# Mutations in a nanobody directed against HPr

The target was the phosphocarrier protein HPr from Vallitalea.

Target sequence: MLMKSFIIRAETGLHARPATLFINKSKEFSSEIKVIKNKKEADGKKFLQVLSLGVLKDDLIYLKINGNDEKEAMSALEKLIINNFAV

Starting nanobody, numbered sequentially like the target: QVQLVESGGGLVQAGGSLRLSCAASGNTSNIGAMGWYRQTPGSQRELVATILVIGGVFAGNTNYVDSVKGRFTISGDNAKNTVYLQMSSLKPEDTAVYYCNLIKEDPITGFLIEYWGQGTQVTVSS

Folding the sequences together gives this model.
């Protein structure tokens, strides 16, 4: 299991294009992916759960990833976040 | 496959009000969320407000950027597949092109698809 914190810098927060990219990327991996904000947890592959967190610009989140491809999943999602969802 | 048409923009004096509308047409099945975003020249689009769609109904799950809380309200009309942005106590810094966004799930692949409207200009004069 891997866990890392990130600050979301996207002007939309984790909504619109950033949310779409994050969730679709998460679905590419077999690992369980959890997104955590203020002790609320969402399945990173579940659209309504992620949007319900209400992640805004400059919010702190944690990713908790567990599975056979957890390193690849963390690396891919970290790259999206660090690059501010610029693809 | 989905078309979004914004309306209700215009020129208004500071302290005034506007109501924006965004009508969705086409394949509107499996909508998960709709929202309003705004952009000024030279900047990225920023979140204004979002509303979740749960079980085909615009739910009360809304989010707002701090700068508009208490002044703007997002709502939806299920019968019209339309979301609204009621803007009150408008300030010159609210001047922007306002865009509607819709996110739905592809029923075959489960991947998310997003759509944007063409935008409506809101200009707030001092």
């Amino acid at each position: 299991m891997l866990m890392k914190s990130f600050i979301i810098r996207a002007e939309t927060g984790l909504h619109a294009r950033p949310a779409t990219l994050f969730i679709n990327k998460s679905k590419e991996f077999s690992s369980e992916i959890k997104v955590i904000k203020n002790k609320k947890e969402a399945d990173g592959k579940k659209f309504l759960q992620v949007l319900s967190l209400g992640v805004l610009k400059d919010d702190l989140i944690y990713l908790k990833i567990n599975g056979n491809d957890e390193k690849e999943a963390m690396s891919a999602l970290e790259k999206l976040i660090i690059n501010n969802f610029a693809v | 496959q989905v078309q979004l048409v914004e309306s209700g923009g215009g020129l208004v004096q500071a302290g005034g009000s506007l109501r924006l509308s965004c009508a969705a047409s086409g394949n509107t099945s499996n909508i998960g969320a709709m929202g309003w975003y705004r952009q000024t020249p030279g900047s990225q689009r920023e979140l204004v407000a979002t509303i979740l769609v749960i079980g085909g109904v615009f739910a009360g799950n809304t989010n707002y950027v701090d700068s508009v809380k208490g002044r703007f309200t997002i709502s939806g009309d299920n019968a019209k597949n339309t979301v609204y942005l009621q803007m009150s106590s408008l300030k010159p810094e609210d001047t922007a092109v306002y865009y509607c966004n819709l996110i739905k799930e592809d029923p075959i692949t489960g991947f998310l698809i997003e759509y944007w409207g063409q935008g409506t200009q809101v200009t707030v004069s001092s």

All structures and changes in binding described here were computed, not measured.

## G32L/E114L

In the binder, CDR1 Gly32 only grazed target Phe47 and Leu48, while CDR3 Glu114 lay against target Arg17 and hydrogen-bonded to its backbone and to Thr20. Following G32L/E114L, predicted binding was essentially unaltered, and the starting sequence remained the working design. Leu32 packed against target Phe47 and Leu48, and Leu114 against Ala16 and Arg17. The added nonpolar contact may have offset the lost hydrogen bonds.

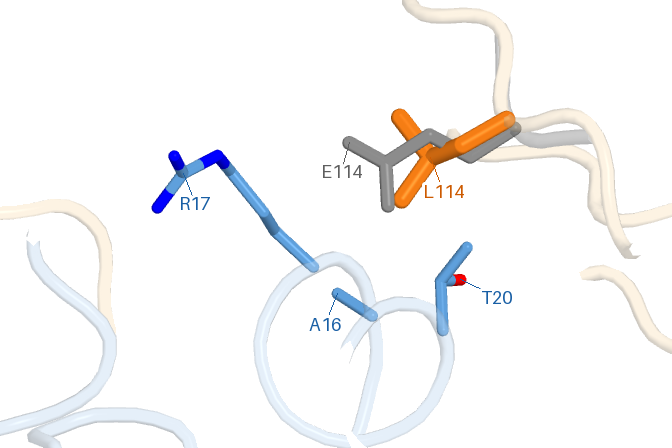
E114L beside target Ala16, Arg17 and Thr20, with the old side chain gray, the new one orange and target residues blue. In every panel, a dashed line is a polar contact in that particular model; the text counts only contacts that most of the models share.

## F111L/E114W

This mutant replaced the binder's Glu114 together with CDR3 Phe111, which rested on target Asn24 and Lys27. It was expected to bind far more weakly than the working design and was discarded. No reliable complex emerged. Tryptophan may have been too bulky near target Arg17, although the two mutations could not be separated.

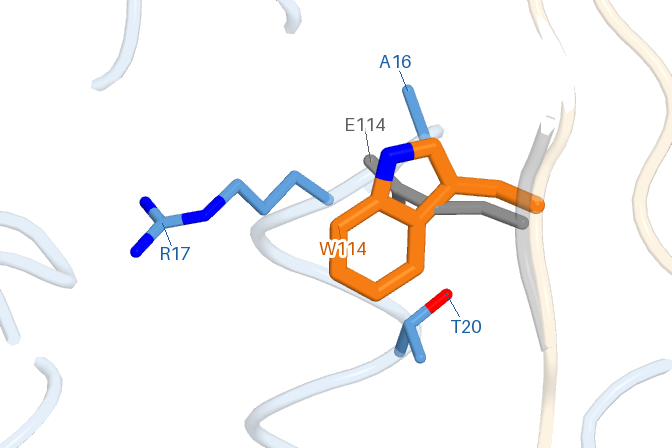
E114W with target Ala16, Arg17 and Thr20.

## G32L/L52P

Here G32L, near target Phe47 and Leu48, accompanied a mutation of the binder's CDR2 Leu52, which packed against target Leu51 and Ser52. Once both were made, the modelled grip loosened greatly, and the pair was rejected. The binding orientation became uncertain. Since Leu32 had been tolerated earlier, suspicion fell on proline, which restricts the backbone and cannot donate a backbone hydrogen bond.

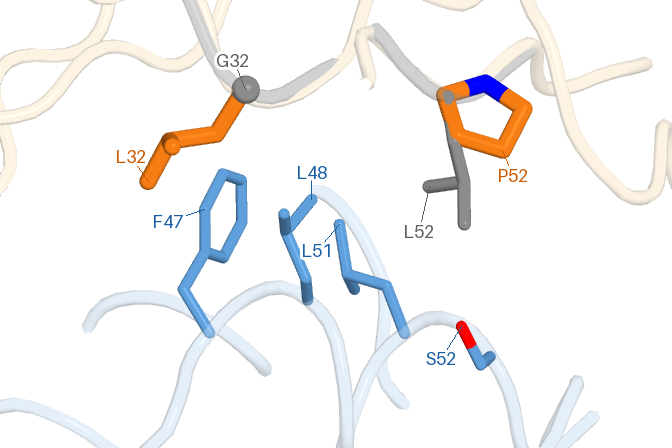
L52P and G32L laid onto the earlier pose, with target Phe47, Leu48, Leu51 and Ser52.

## G32L/L52I

G32L was next paired with isoleucine in place of the binder's Leu52, the neighbor of target Leu51 and Ser52. Predicted binding was sharply reduced, and the working design stood. Again no dependable pose was found. Isoleucine branches closer to the backbone than leucine and might have fitted poorly alongside an enlarged residue 32, but this did not show it to be harmful alone.

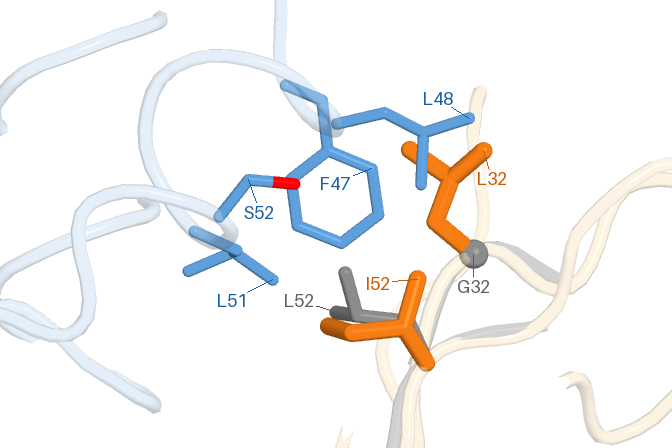
L52I and G32L laid onto the earlier pose, with target Phe47, Leu48, Leu51 and Ser52.

## G32V/I103L

These mutations altered the binder's Gly32, at the edge of target Phe47 and Leu48, and CDR3 Ile103, which touched target Ala16. Introducing them greatly lowered the predicted affinity, so neither was kept. With no credible complex to inspect, the cause remained unclear.

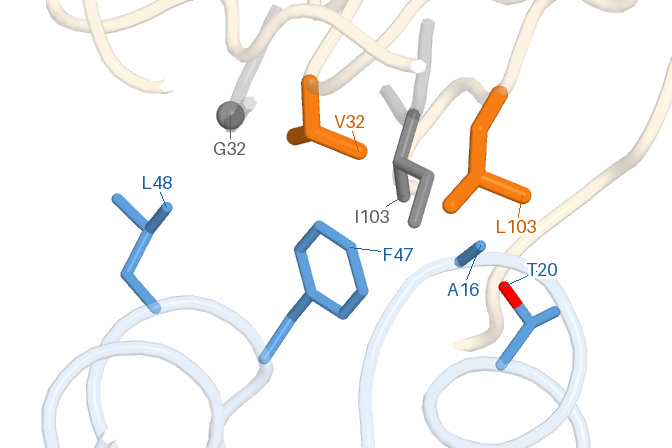
I103L and G32V with target Ala16, Thr20, Phe47 and Leu48.

## N101F/L112N

In the binder's CDR3, Asn101 contacted target Ala16, while Leu112 lay against target Thr20, Ile23 and Phe47 and hydrogen-bonded through its backbone to Asn24. The prediction for N101F/L112N was a steep fall in binding, and the mutant was dropped. It could not be placed reliably on the target. A polar amide probably suited the largely nonpolar patch poorly, and phenylalanine may have crowded target Ala16.

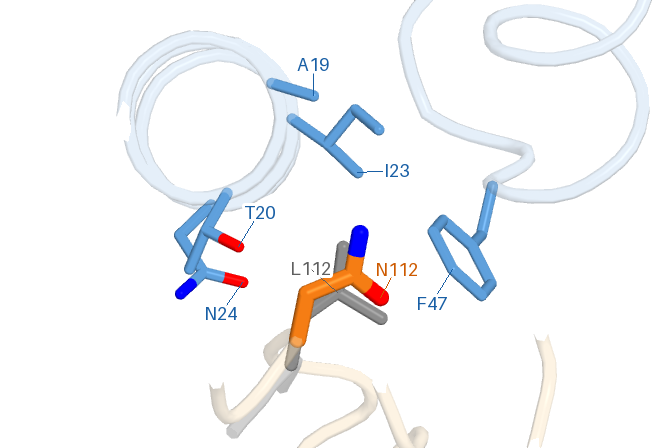
L112N laid onto the earlier pose, with target Ala19, Thr20, Ile23, Asn24 and Phe47.

## G110N/L112R

The binder's Leu112 was replaced again, this time with CDR3 Gly110, whose backbone hydrogen-bonded to target Lys27. Following G110N/L112R, computed binding was greatly reduced, and both mutations were abandoned. No convincing pose remained. Arginine would have brought a charge onto target Ile23 and Phe47, close to the positive Lys27, although Asn110 may also have contributed.

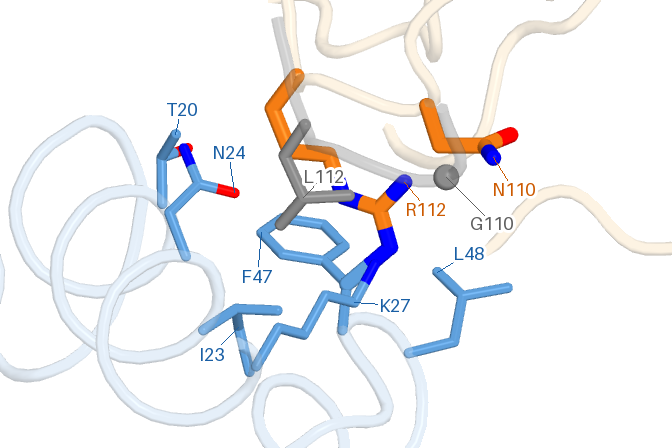
L112R and G110N with target Thr20, Ile23, Asn24, Lys27, Phe47 and Leu48.

## L52Q/F111E

This mutant made two hydrophobic binder residues polar: Leu52, against target Leu51 and Ser52, and Phe111, against target Asn24 and Lys27. It was expected to bind about as tightly as the working design, which was retained. Gln52 packed against target Leu48 and Leu51 and hydrogen-bonded to Ser52 and the Leu48 backbone, whereas Glu111 merely brushed Asn24. Either the new bonds compensated for the lost ring, or the ring had contributed little.

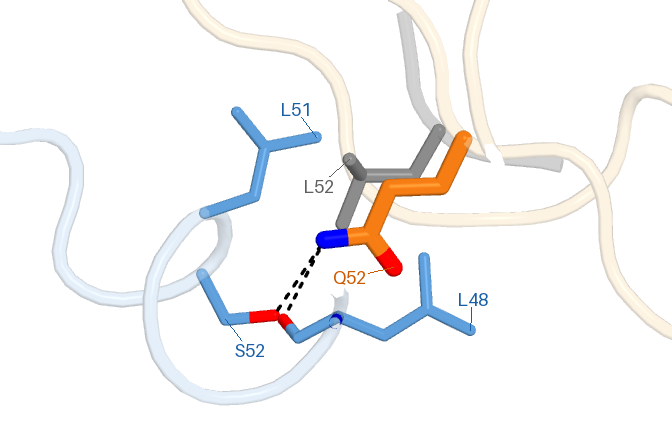
L52Q with target Leu48, Leu51 and Ser52.

## A33S/F111R

The binder's CDR1 Ala33, in marginal contact with target Phe47 and Leu51, was mutated along with Phe111. With both in place, the modelled grip was about the same, and neither was carried forward. Ser33 scarcely reached target Leu51, and Arg111 retained the contact with Asn24 but not Lys27. Tolerance of either charge at binder position 111 suggested that its side chain mattered little.

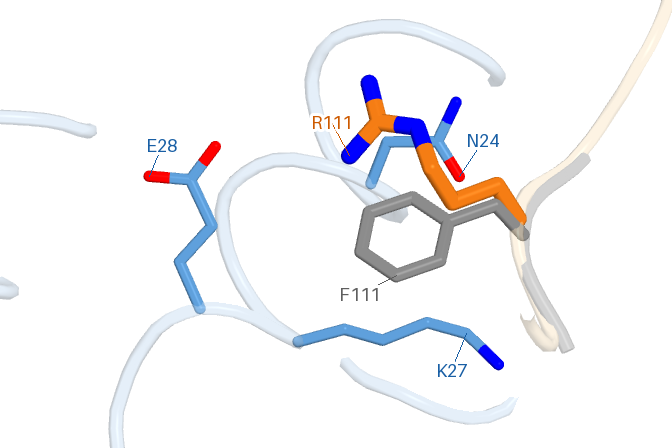
F111R with target Asn24, Lys27 and Glu28.

## V53R/G110T

In the binder, CDR2 Val53 only skimmed target Leu48, and Gly110 reached target Lys27 through its backbone. Predicted binding after V53R/G110T was improved, and this mutant became the working design. Thr110 kept the backbone hydrogen bond and added one from its hydroxyl to target Lys27, while Arg53 remained peripheral. The new bond offered a plausible explanation, but neither mutation had been tested alone.

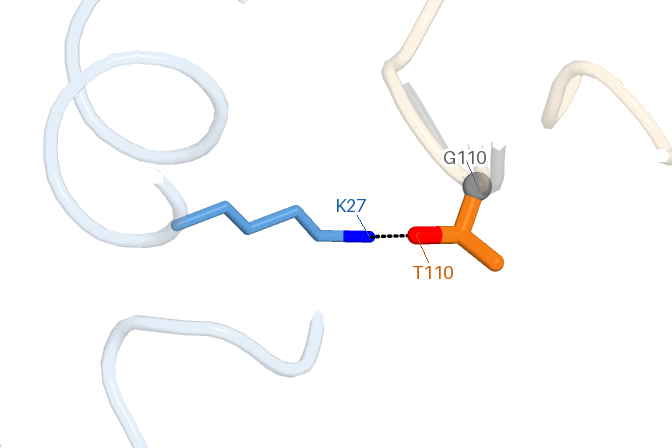
G110T with target Lys27.

## R53K/I103W

The binder's new Arg53, barely in reach of target Leu48, was exchanged together with Ile103, which met target Ala16. Introducing R53K/I103W lowered the predicted affinity, and the working design was kept. Lys53 stayed peripheral, but Trp103 packed against target His15, Ala16, Ala19 and Leu51 and hydrogen-bonded to Thr20. These broader contacts did not explain the decline; the large ring may have strained the fit.

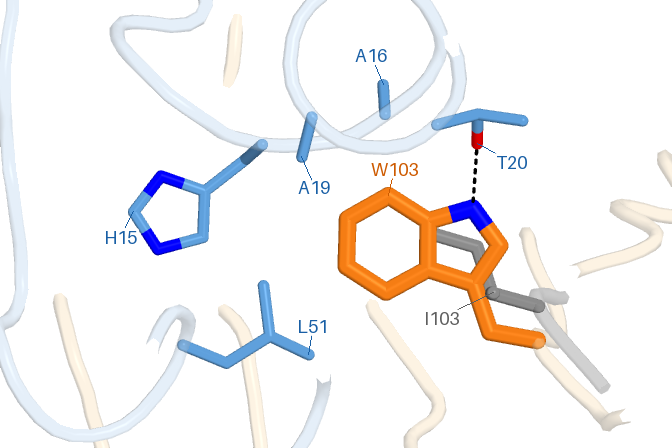
I103W with target His15, Ala16, Ala19, Thr20 and Leu51.

## G32F/N101L

Larger hydrophobic residues replaced the binder's Gly32, near target Phe47 and Leu48, and Asn101, against target Ala16. The calculation indicated a large drop in binding, and the pair was set aside. No trustworthy complex was obtained. Crowding at either site was conceivable, as was loss of a polar role for Asn101.

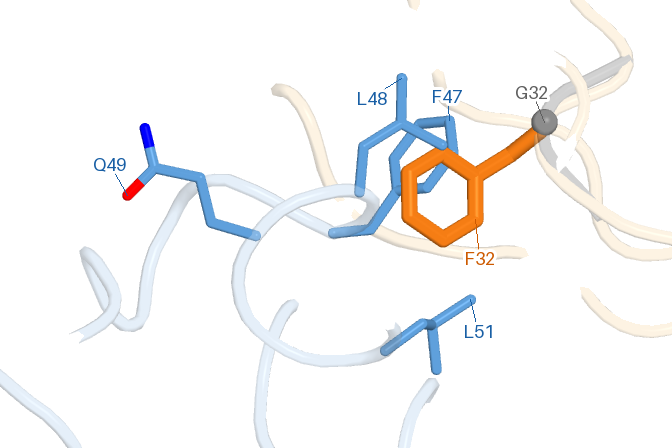
G32F laid onto the earlier pose, with target Phe47, Leu48, Gln49 and Leu51.

## T110G/I113Y

This mutant reverted the binder's Thr110, hydrogen-bonded to target Lys27, and replaced CDR3 Ile113, which had no persistent target contact. Following T110G/I113Y, predicted binding was little changed, so the working design stayed. Gly110 kept only the backbone bond, and Tyr113 likewise made no lasting contact. The threonine hydroxyl thus appeared dispensable here, although new contacts elsewhere, including binder Ile103 with target Thr20, may have masked its loss.

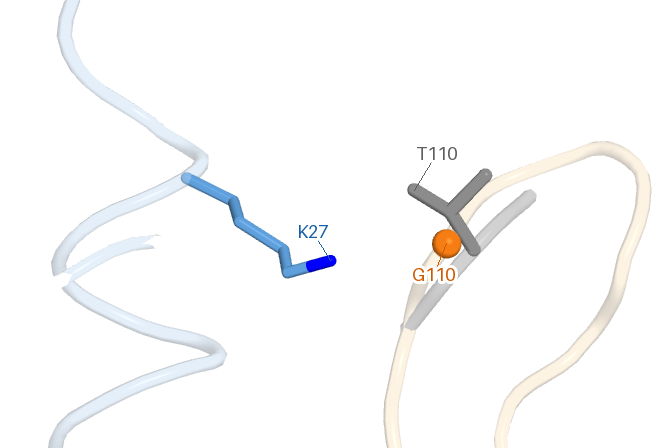
T110G with target Lys27.

## L112F/E114Y

Aromatic residues replaced the binder's Leu112, on target Thr20, Ile23 and Phe47, and Glu114, bonded to the target Arg17 backbone. The mutant was expected to bind more weakly than the working design and was not adopted. Phe112 lost contact with target Thr20, while Tyr114 packed against Arg17 and Thr20 and hydrogen-bonded to Arg17. Binder Glu105 and Phe111 also lost their packing against target Phe47 and Lys27, respectively, suggesting that the rings displaced CDR3.

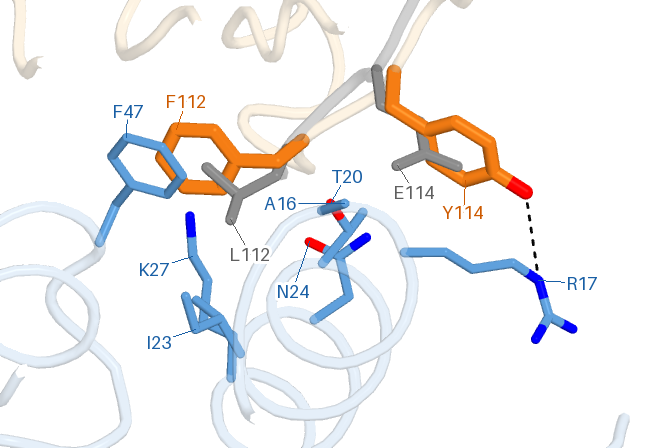
L112F and E114Y with target Ala16, Arg17, Thr20, Ile23, Asn24, Lys27 and Phe47.

## L52I/L112V

Both mutations introduced β-branched residues into the binder, at Leu52, now against target Leu48, Leu51 and Ser52, and at Leu112, against target Thr20, Ile23 and Phe47. Once they were made, the modelled grip tightened, and the mutant became the working design. Ile52 touched only target Leu51, and Val112 gave up Ile23 while preserving its other contacts. Elsewhere, binder Leu47 gained target His15 and Leu56, and binder Ile103 gained Thr20. The more compact pair may have let the surfaces settle closer. Ile52 was evidently acceptable in this setting, unlike its earlier pairing with Leu32.

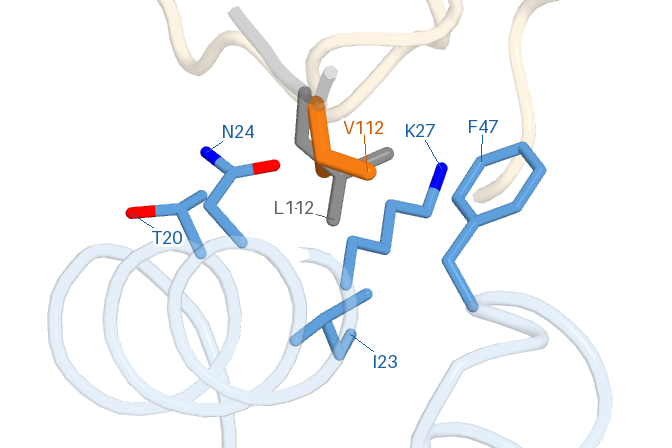
L112V with target Thr20, Ile23, Asn24, Lys27 and Phe47.

## N101L/I103D

The binder's Asn101 still contacted target Ala16, and Ile103 now packed among target Ala16, Thr20, Phe47 and Leu51. Predicted binding after N101L/I103D was strongly reduced, and the mutant was rejected. Leu101 maintained its contact, but Asp103 hardly touched any of the isoleucine's partners. A short, charged side chain probably suited this nonpolar site poorly, although every mutant replacing Asn101 had also fared badly.

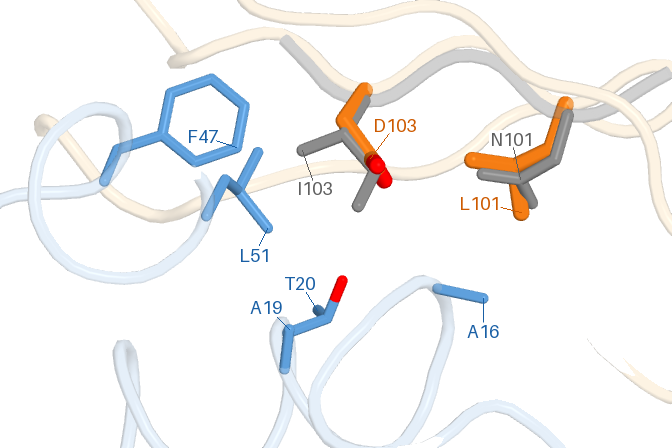
I103D and N101L with target Ala16, Ala19, Thr20, Phe47 and Leu51.

## T110G/V112L

These reversions affected the binder's Thr110, now bonded to target Lys27 only through its backbone, and Val112, against target Thr20 and Phe47. Introducing them markedly lowered the predicted affinity, and the working design was retained. Gly110 preserved the backbone bond and Leu112 regained target Ile23, but binder Ile103 lost Thr20 and Leu51, and binder Leu47 lost Leu56. Because T110G had been tolerated earlier, the longer leucine was the likelier cause, perhaps holding the surfaces apart when Ile52 was present.

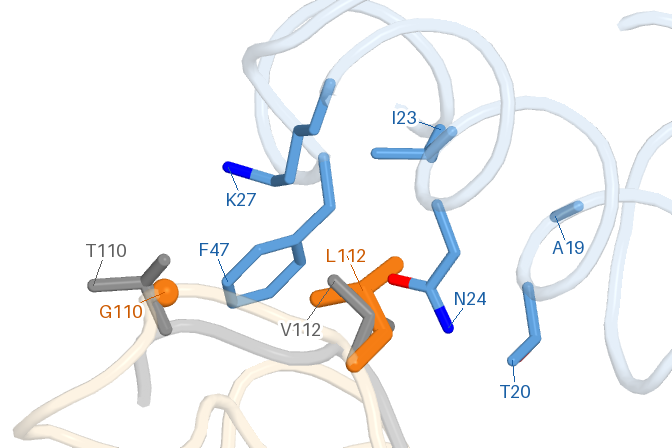
V112L and T110G with target Ala19, Thr20, Ile23, Asn24, Lys27 and Phe47.

## The final design and the preferences of the target

The best design carried L52I/V53R/G110T/L112V. It was predicted to bind far better than the starting nanobody, with a confidently modelled interface.

Final sequence: QVQLVESGGGLVQAGGSLRLSCAASGNTSNIGAMGWYRQTPGSQRELVATIIRIGGVFAGNTNYVDSVKGRFTISGDNAKNTVYLQMSSLKPEDTAVYYCNLIKEDPITTFVIEYWGQGTQVTVSS

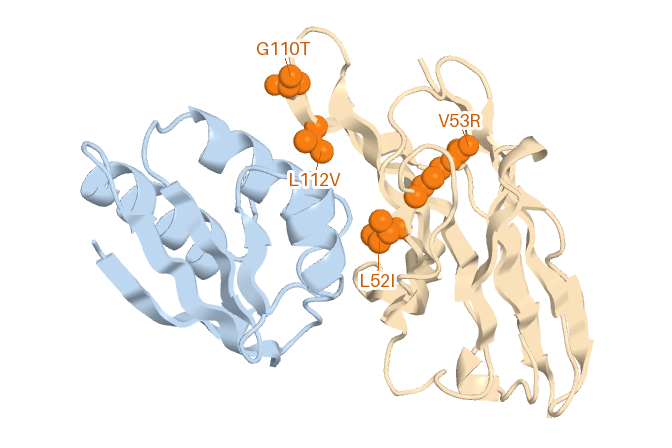
The final complex, with the target pale blue, the binder pale orange and side chains differing from the start as orange spheres.

The predictions favored compact hydrophobic side chains at the center of the interface: binder Ile103 against target Ala16, Thr20, Phe47 and Leu51, and Val112 against Thr20 and Phe47, in combination with Ile52 against Leu51. Polar contacts bordered this center, with binder Glu105 forming a salt bridge to target Lys27, the backbones of residues 110 and 112 bonding to Lys27 and Asn24, and Glu114 bonding to the Arg17 backbone. The framework, never mutated, also contributed: binder Tyr37, Leu47 and Trp116 together covered target Thr12, His15, Ala16 and Leu56.

Binder position 111 tolerated either charge, and position 52 accepted glutamine. Although mutations were only tested in pairs, the predictions argued against polar, charged or aromatic residues at binder positions 103 and 112, proline at 52, aromatic residues at 114, replacement of Asn101 and, in most pairings, enlargement of Gly32. Overall, they favored a close fit across the interface over the broadest reach of any single side chain.